Scientist: The target is MerD, a helix-turn-helix transcription regulator from Methylacidiphilum.

Target sequence: MKVQEKENNQALSILVAGEGKIRVYSLETLSRETGIDTEIIAIYLRMGLIRPCEYSHNDLLFNDDTVFLLKQFERLRLEYKMGFQAIRRFYRILKAL

Starting antibody Fv, numbered sequentially along each chain: VH: QVQLQESGPGLVKPSETLSLTCTVSGFSGSPTFWHWVRQAPGKGLEWLGVILSFGIDAYNTPFTSRLTISVDTSKNQFSLKLSSVTAADTAVYYCARGELDDFGHWGQGTLVTVSS VL: EIVLTQSPDFQSVTPKEKVTITCRASQSVSNYLHWYQQKPDQSPKLLIKHASTLESGIPSRFSGSGSGTDFTLTINSLEAEDAATYYCQQSNGHPITFGQGTKLEIK

Backbone model:
């Protein structure tokens, strides 16, 4: 297994043997990519709705799947007027996919 | 006063695809959760799946390979397709509306019989 | 999958009596348990949501209690129109599941 790290101005890419190039985000770049305030993203993290990717160790890093999830959760929060607890409960219904 | 009405063929041959549509009326508001539930004759209720207005869906585990739920927001309709049916799929099929996961509004139900 | 087991399966009851139906979950569902009434040839009708909250338009003789794994639906003074099958339903985990039903008949 080989891990290579590429740096750019907005996000990092990690090359993982057997999985290829993986884009990773810090909380700040995740906020920039999604347009979601870091305080809101932190709430999703504390509630277990998103998790750091397996390559993050102690560096609180996230992948593209997290970007997709955050966008869906925000549609539930803003369009469906759901509170964070309701979003968490509904995600448990969906997650067994 | 939201109303739901199931429609579709009442008889389907084994191995074919069961196709139903739920038409929603009296609804002009918030995004909501649209469910399908069925009940075999003389049996209990079985949840099949859910779809949201923007197309995210989830299915009960036994149906993940055979069931598709879709939504057409321009027609206020959502649909069910269940492939490869057998006699075990004979049931009354209900569409239902949830504000989340408690079903406050139900269609009248439609019996679908799977028979040669 | 969370299994809901209702008790009794069937009960024949005299009008005006108190009726109690139980629902037991195979693992905790917190308060995400709901009760439905279904009369013959009709759609289910929501009675109680979130264990104990009475749905709008439902008579006050219906009440619900419990949390976690043990839940109870109570009808305090049974009316003839309450002859039906009653179902519990949980929404704490995937998939959404229903109890097997409790049929009430009037003597």
């Amino acid at each position: 297994m080989k891990v290579q790290e590429k740096e750019n101005n907005q996000a990092l890419s990690i090359l993982v043997a057997g999985e290829g190039k993986i884009r990773v985000y810090s909380l700040e770049t995740l906020s920039r990519e999604t347009g979601i305030d870091t305080e809101i993203i932190a709430i999703y993290l504390r509630m277990g709705l998103i998790r750091p990717c397996e390559y993050s160790h102690n560096d609180l890093l996230f992948n593209d799947d997290t970007v997709f999830l955050l966008k869906q959760f925000e549609r539930l929060r803003l369009e469906y007027k759901m509170g964070f607890q309701a979003i968490r409960r509904f995600y448990r219904i969906l997650k067994a996919l | 006063q939201v109303q739901l009405q199931e429609s579709g063929p009442g008889l389907v041959k084994p191995s074919e695809t069961l196709s139903l549509t739920c038409t929603v009326s009296g609804f002009s508001g918030s995004p909501t959760f649209w469910h399908w539930v069925r009940q075999a004759p003389g049996k209990g209720l079985e949840w099949l799946g859910v779809i949201l207005s923007f197309g995210i869906d989830a299915y009960n585990t036994p149906f993940t390979s055979r069931l598709t739920i879709s939504v057409d927001t321009s027609k206020n309709q959502f649909s069910l397709k269940l492939s490869s049916v057998t006699a075990a799929d004979t049931a009354v099929y209900y569409c239902a509306r949830g504000e989340l996961d408690d079903f406050g509004h139900w269609g009248q139900g439609t019996l679908v019989t799977v028979s040669s | 999958e969370i299994v809901l087991t209702q008790s009794p399966d069937f009960q024949s009851v005299t009008p005006k009596e108190k009726v109690t139906i139980t629902c037991r979950a195979s693992q905790s569902v917190s308060n995400y348990l709901h009760w439905y009434q279904q009369k013959p040839d009709q759609s289910p009708k929501l009675l109680i949501k979130h264990a104990s909250t009475l749905e709008s338009g439902i008579p006050s003789r219906f009440s619900g209690s419990g949390s976690g794994t043990d839940f109870t639906l109570t009808i305090n003074s049974l009316e003839a129109e309450d002859a039906a099958t009653y179902y519990c339903q949980q929404s704490n985990g995937h998939p959404i599941t229903f109890g097997q039903g409790t049929k009430l008949e009037i003597k």

Colleague: Every structure and binding outcome here is a computer prediction rather than a measurement.

Scientist: What does VL H94L, in CDR-L3, do to the starting design?

Colleague: It is predicted to be damaging. The histidine rests against the target's I93 and hydrogen-bonds to that residue's backbone. A leucine side chain cannot make this bond, which may matter, but the variant has no reliable modelled pose in which to check. The starting design stays.

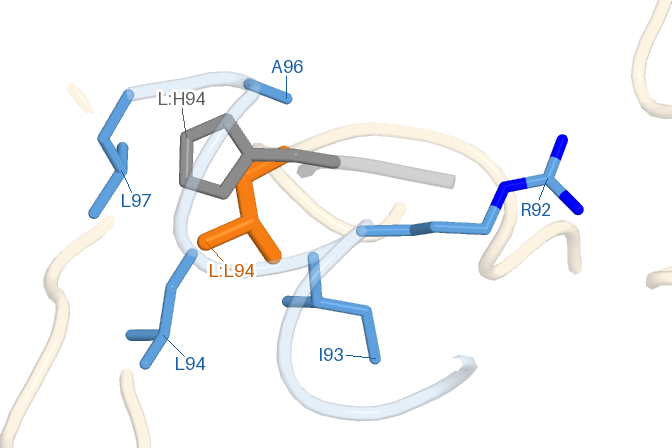
VL H94L near target I93, L94 and A96, with the old side chain in gray, the new one in orange and target residues in blue. Dashes in these pictures mark polar contacts in a single prediction; the description keeps to bonds found in a majority of the models.

Scientist: How about VH A58G, in CDR-H2?

Colleague: This mutation is predicted to be advantageous, and the variant becomes the best design so far. Alanine sits against the target's L94, whereas glycine only grazes it, and VH L100 loses its contact with target R89. Reduced contact does not explain a gain, though removing the methyl group might give the loop more room or flexibility.

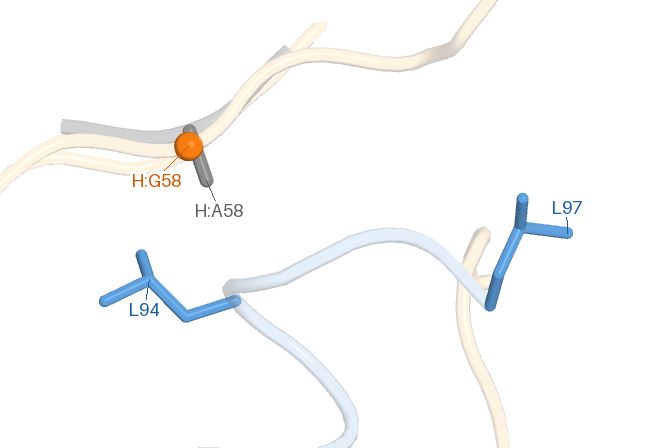
VH A58G beside target L94 and L97.

Scientist: With that glycine carried forward, what comes of VH D57S together with VL H94F?

Colleague: The pair is predicted to be damaging. VH position 57, in CDR-H2, hardly reaches target L94 with either side chain. In the best design so far, VL H94 lies against target I93, K95 and A96, and phenylalanine gives up A96. VH L100 gains contact with target M82. This variant alone cannot tell us which mutation is responsible.

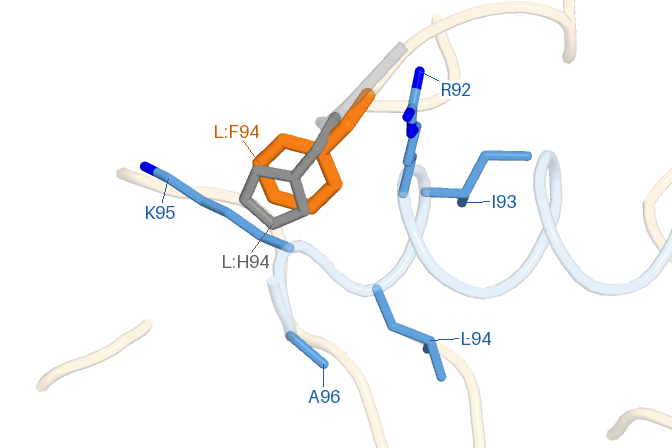
VL H94F with target I93, K95 and A96.

Scientist: And VH T32S in CDR-H1, combined with VL Y32W in CDR-L1?

Colleague: They are predicted to be tolerated, with little net change, and the variant is not kept. Serine preserves threonine's backbone hydrogen bond to target Y80, and tryptophan leans on target R89 as tyrosine does. Both mutations conserve the character of the side chain, which fits the similar result.

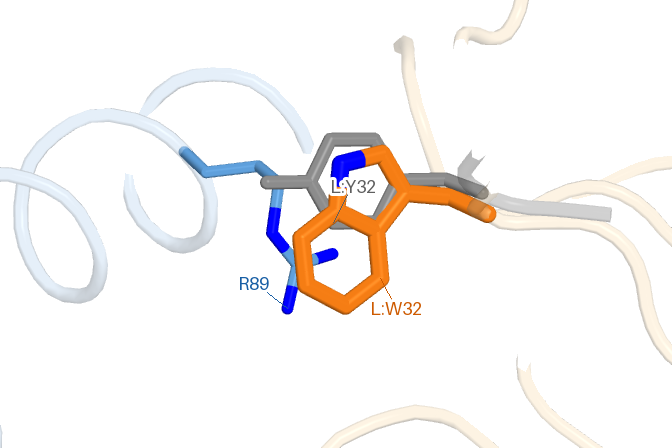
VL Y32W next to target R89.

Scientist: What happens with an acidic residue in CDR-L3, VL H94D?

Colleague: The prediction is that it is damaging. Aspartate still touches target I93 but loses histidine's contacts with K95 and A96, while VH W47 picks up contact with I93. Although the target's lysine is nearby, no salt bridge appears. The short carboxylate may cover this patch less well than the histidine ring does.

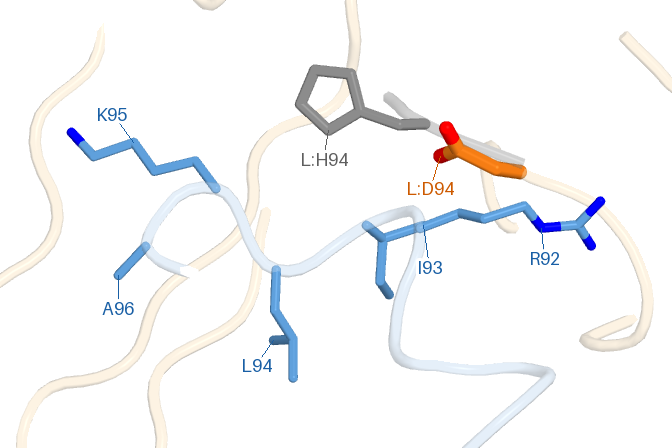
VL H94D alongside the target stretch from R92 to A96.

Scientist: Suppose VH T32S is paired with VL H94L.

Colleague: That combination is predicted to be severely damaging. It cannot be placed on the target with confidence, so the fate of the backbone bond to target Y80 and the contacts with I93, K95 and A96 is unknown. Suspicion falls on the leucine, which is also unfavorable alone in the starting design, but the size of this loss belongs to the pair.

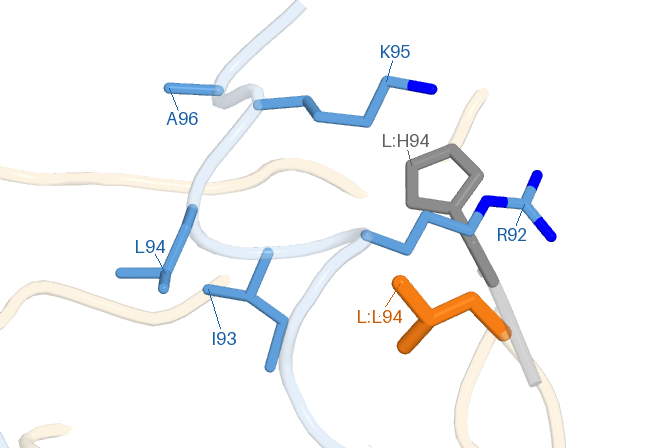
VL H94L amid target I93, L94, K95 and A96.

Scientist: Moving to CDR-H3, how does VH D101Q fare?

Colleague: It is predicted to be damaging. Aspartate forms a salt bridge with target R89 and lies against I93. Neutral glutamine keeps neither interaction and only brushes R89, and VH F33 also loses contact with target M82. The likely problem is that a charge pair disappears with nothing to replace it.

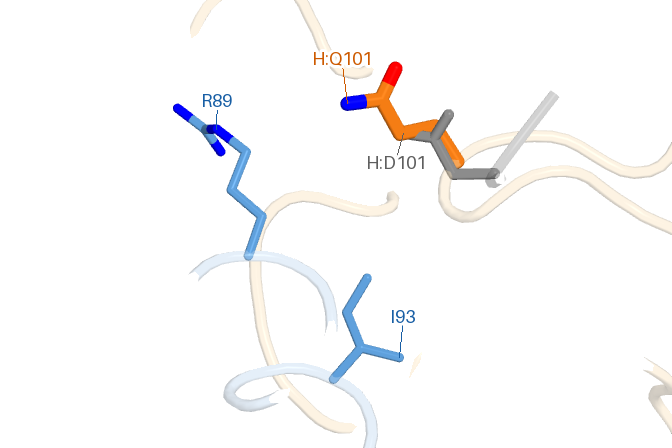
VH D101Q with target R89 and I93.

Scientist: What about VL H94F by itself?

Colleague: Alone, it is predicted to be damaging, so it needs no help from VH D57S to do harm. Phenylalanine keeps the contacts with target I93 and K95 and trades A96 for L94. That exchange does not clearly account for the loss. Histidine's smaller, polar ring may suit the target backbone here better than a purely hydrocarbon ring.

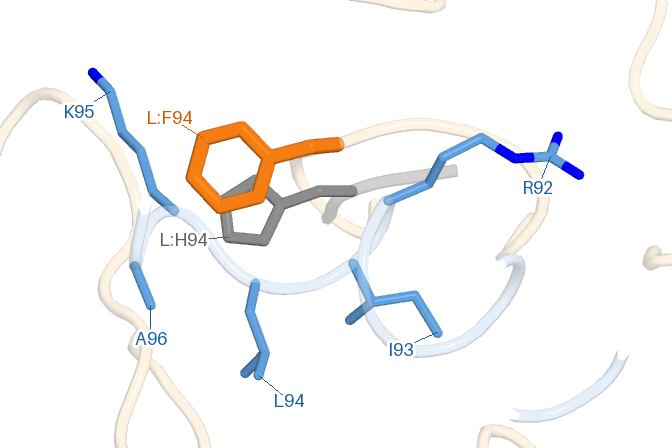
VL H94F near target I93, L94, K95 and A96.

Scientist: What is the effect of VH I56R, in CDR-H2?

Colleague: A strongly damaging one is predicted. Isoleucine nestles against Q72 and L94, both in helical parts of the target. Arginine yields no trustworthy pose, so I can only infer that a long, charged side chain is a poor match for a spot next to the nonpolar L94.

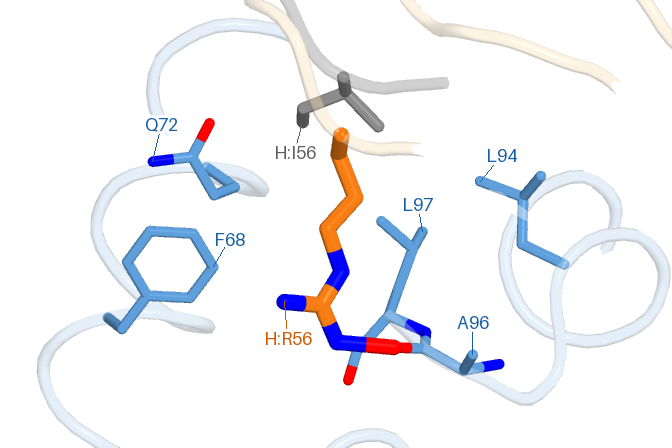
VH I56R among target F68, Q72, L94 and L97.

Scientist: And VH S53L, in the same loop?

Colleague: Leucine is predicted to be tolerated, leaving things about level, so serine stays. Serine hydrogen-bonds to target Y80 through both backbone and side chain, while leucine scarcely meets it. The bond from VH T32 to Y80 and the packing of VH F33 against Y80 go too. The contacts do not explain why these losses cost so little.

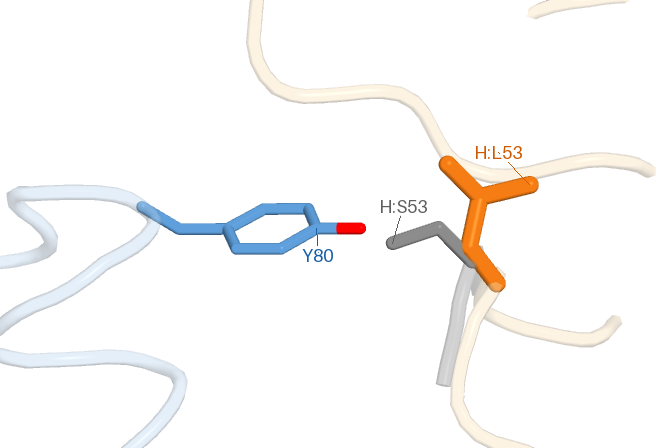
VH S53L beside target Y80.

Scientist: How does VL Y32E compare with the best design so far?

Colleague: It is predicted to be tolerated, with no real difference, and is not adopted. Glutamate lies against target R89 as tyrosine does and adds a salt bridge to it. The cost of pulling water away from the charged groups may cancel their attraction, so a new salt bridge need not be a gain.

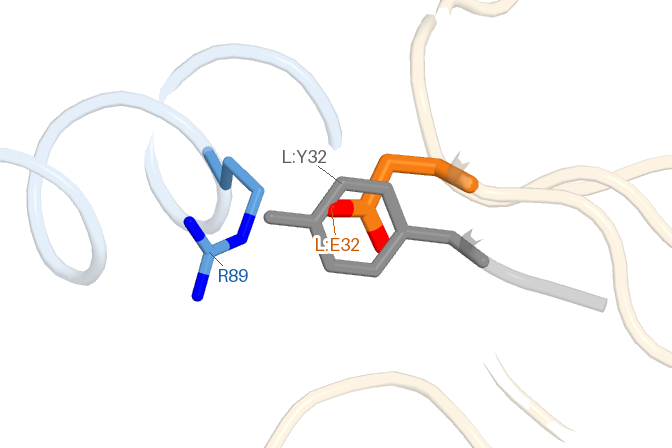
VL Y32E and target R89.

Scientist: What if the mutation there is VL Y32F?

Colleague: That too is predicted to be tolerated and essentially neutral, and tyrosine remains. The ring still rests on target R89 without its hydroxyl. Tyrosine, phenylalanine, tryptophan and glutamate all keep that contact, which suggests this position is undemanding about what meets the arginine.

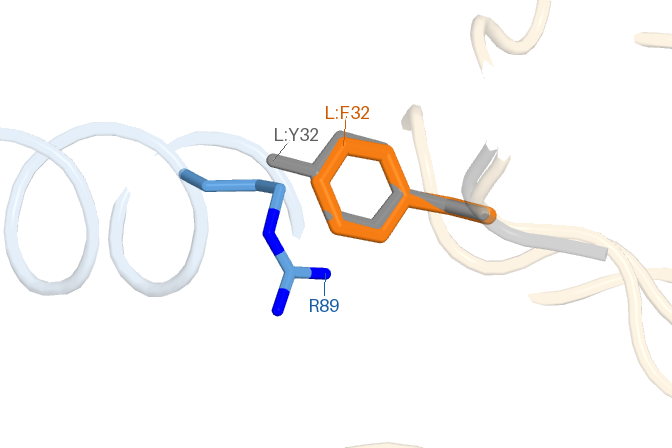
VL Y32F close to target R89.

Scientist: What does VL S91I do in CDR-L3?

Colleague: The variant is predicted to be tolerated but no better, so it is set aside. Isoleucine retains serine's backbone hydrogen bond to target R89 and adds contact with I93. There seems to be room for a larger nonpolar side chain, though filling it brings no evident benefit.

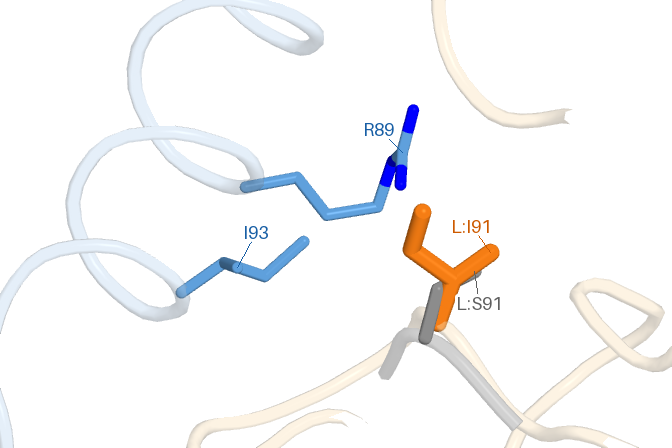
VL S91I with target R89 and I93.

Scientist: How about VH P31V in CDR-H1 along with VL N92Y in CDR-L3?

Colleague: Together they are predicted to be damaging. Proline touches target E79 and Y80, and valine only Y80. Tyrosine keeps asparagine's backbone bond to target R92 but replaces the side-chain hydrogen bond with packing. Elsewhere, VH S53 loses a hydrogen bond to Y80, and VL H94 shifts from target A96 to L94. With both chains disturbed, neither mutation can be singled out.

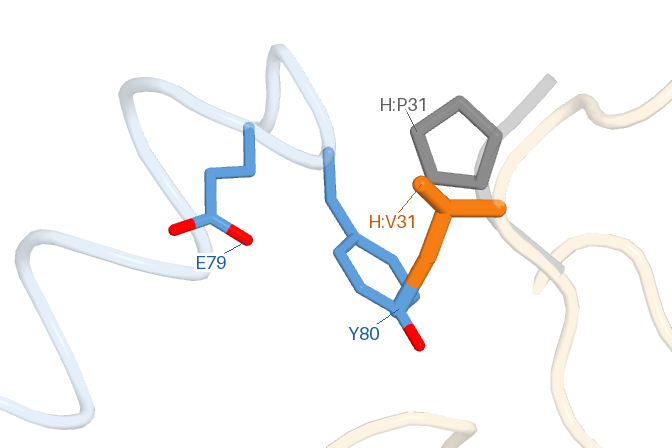
VH P31V next to target E79 and Y80.

Scientist: Returning to CDR-H2, what happens with VH G58D?

Colleague: It is predicted to be highly damaging. Glycine just skims target L94, and with aspartate there is no dependable pose to inspect. Since glycine also outperforms alanine, space may be tight here, and a charge beside the target's leucine could add to the penalty.

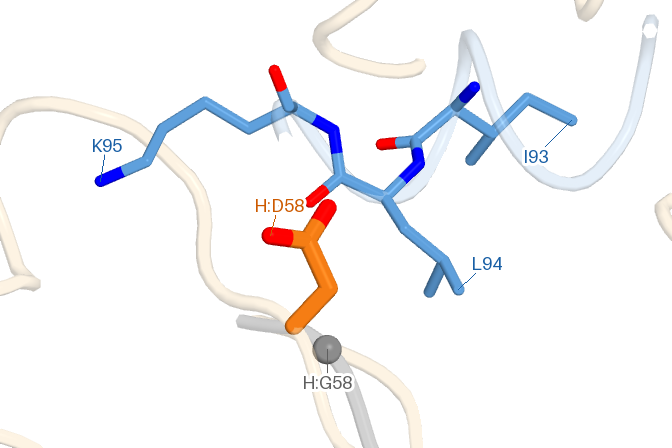
VH G58D near target I93, L94 and K95.

Scientist: And VL H94E?

Colleague: Glutamate is predicted to be damaging. Histidine's contacts with target I93, K95 and A96 give way to an arrangement too uncertain to describe. Leucine, phenylalanine, aspartate and glutamate all fall short at this position, perhaps because none combines a flat ring with the ability to donate a hydrogen bond.

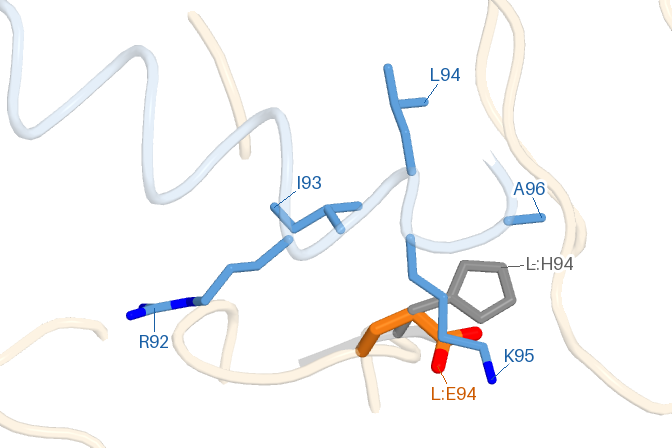
VL H94E along target residues R92 to A96.

Scientist: What comes of VH T32S together with VH I56L?

Colleague: This pair is predicted to be strongly advantageous, and both mutations join VH G58 in the best design so far. Serine maintains the backbone bond to target Y80. Leucine stays against target L94 but drops isoleucine's contact with Q72. These contacts do not explain so large a gain. Leucine branches farther from the backbone and may fit the helical surface more comfortably, but neither mutation appears alone, so the credit goes to the pair.

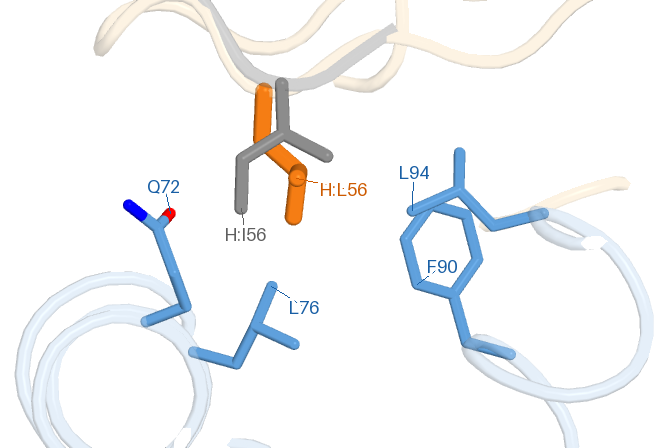
VH I56L with target Q72, L76, F90 and L94.

Scientist: On that background, what does VH D101L do?

Colleague: It is predicted to be advantageous and is kept. The salt bridge to target R89 disappears, and leucine settles against F90 and I93. VH D57 gains a backbone hydrogen bond and a salt bridge to target K95, while VH F33 loses contact with target M82 and VL N92 loses its hydrogen bonds to target R92. Glutamine also removes the charge, in an earlier background, yet is unfavorable. The difference may be that leucine offers nonpolar packing in return.

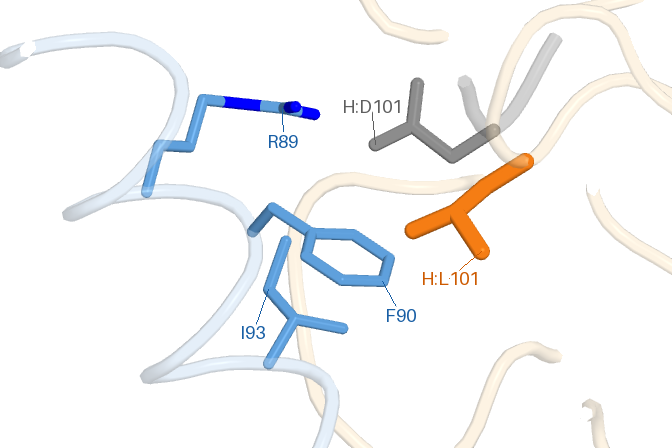
VH D101L beside target R89, F90 and I93.

Scientist: Which design is best overall?

Colleague: The one carrying VH T32S, I56L, A58G and D101L, with VL unchanged. It is predicted to bind far better than the starting design, and its interface is modelled with confidence.

Its sequence: VH: QVQLQESGPGLVKPSETLSLTCTVSGFSGSPSFWHWVRQAPGKGLEWLGVILSFGLDGYNTPFTSRLTISVDTSKNQFSLKLSSVTAADTAVYYCARGELLDFGHWGQGTLVTVSS VL: EIVLTQSPDFQSVTPKEKVTITCRASQSVSNYLHWYQQKPDQSPKLLIKHASTLESGIPSRFSGSGSGTDFTLTINSLEAEDAATYYCQQSNGHPITFGQGTKLEIK

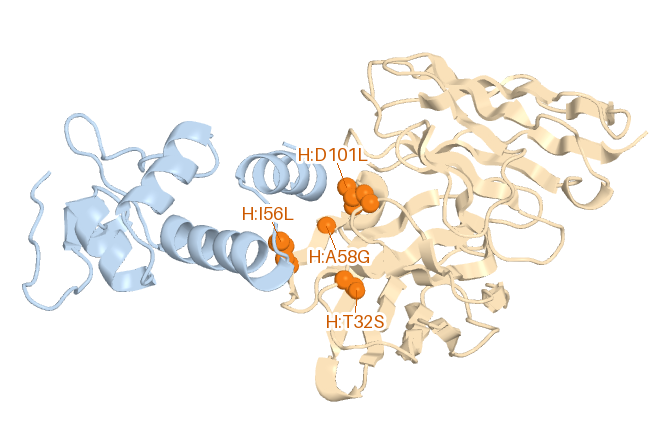
The whole final complex, with the target in pale blue, the binder in pale orange and the side chains that differ from the start as orange spheres.

Scientist: So what does this target want from a binder?

Colleague: The predictions favor nonpolar and aromatic side chains over the target's helical surface of L76, Y80, F90, I93 and L94. VH F33 and L52 cover Y80 and F90, and VH F54 spans Q72, R75, L76 and Y80, although no variant tests those positions. Leucine at VH 56 meets L76 and L94 in the final model, VH L100 meets F90, and leucine at VH 101 meets F90 and I93.

Polar contacts surround that packing. VH S32 and S53 hydrogen-bond to target Y80, though S53 appears replaceable, and VH D57 pairs with target K95. Histidine is favored at VL 94, where it bonds to the backbone of target I93. VL 32 and 91, next to target R89, allow more variety.

The predictions also favor glycine at VH 58. They argue against arginine at VH 56 or aspartate at VH 58, both near target L94, against acidic or purely nonpolar replacements for VL H94, and against giving up the salt bridge at VH 101 without gaining packing in its place.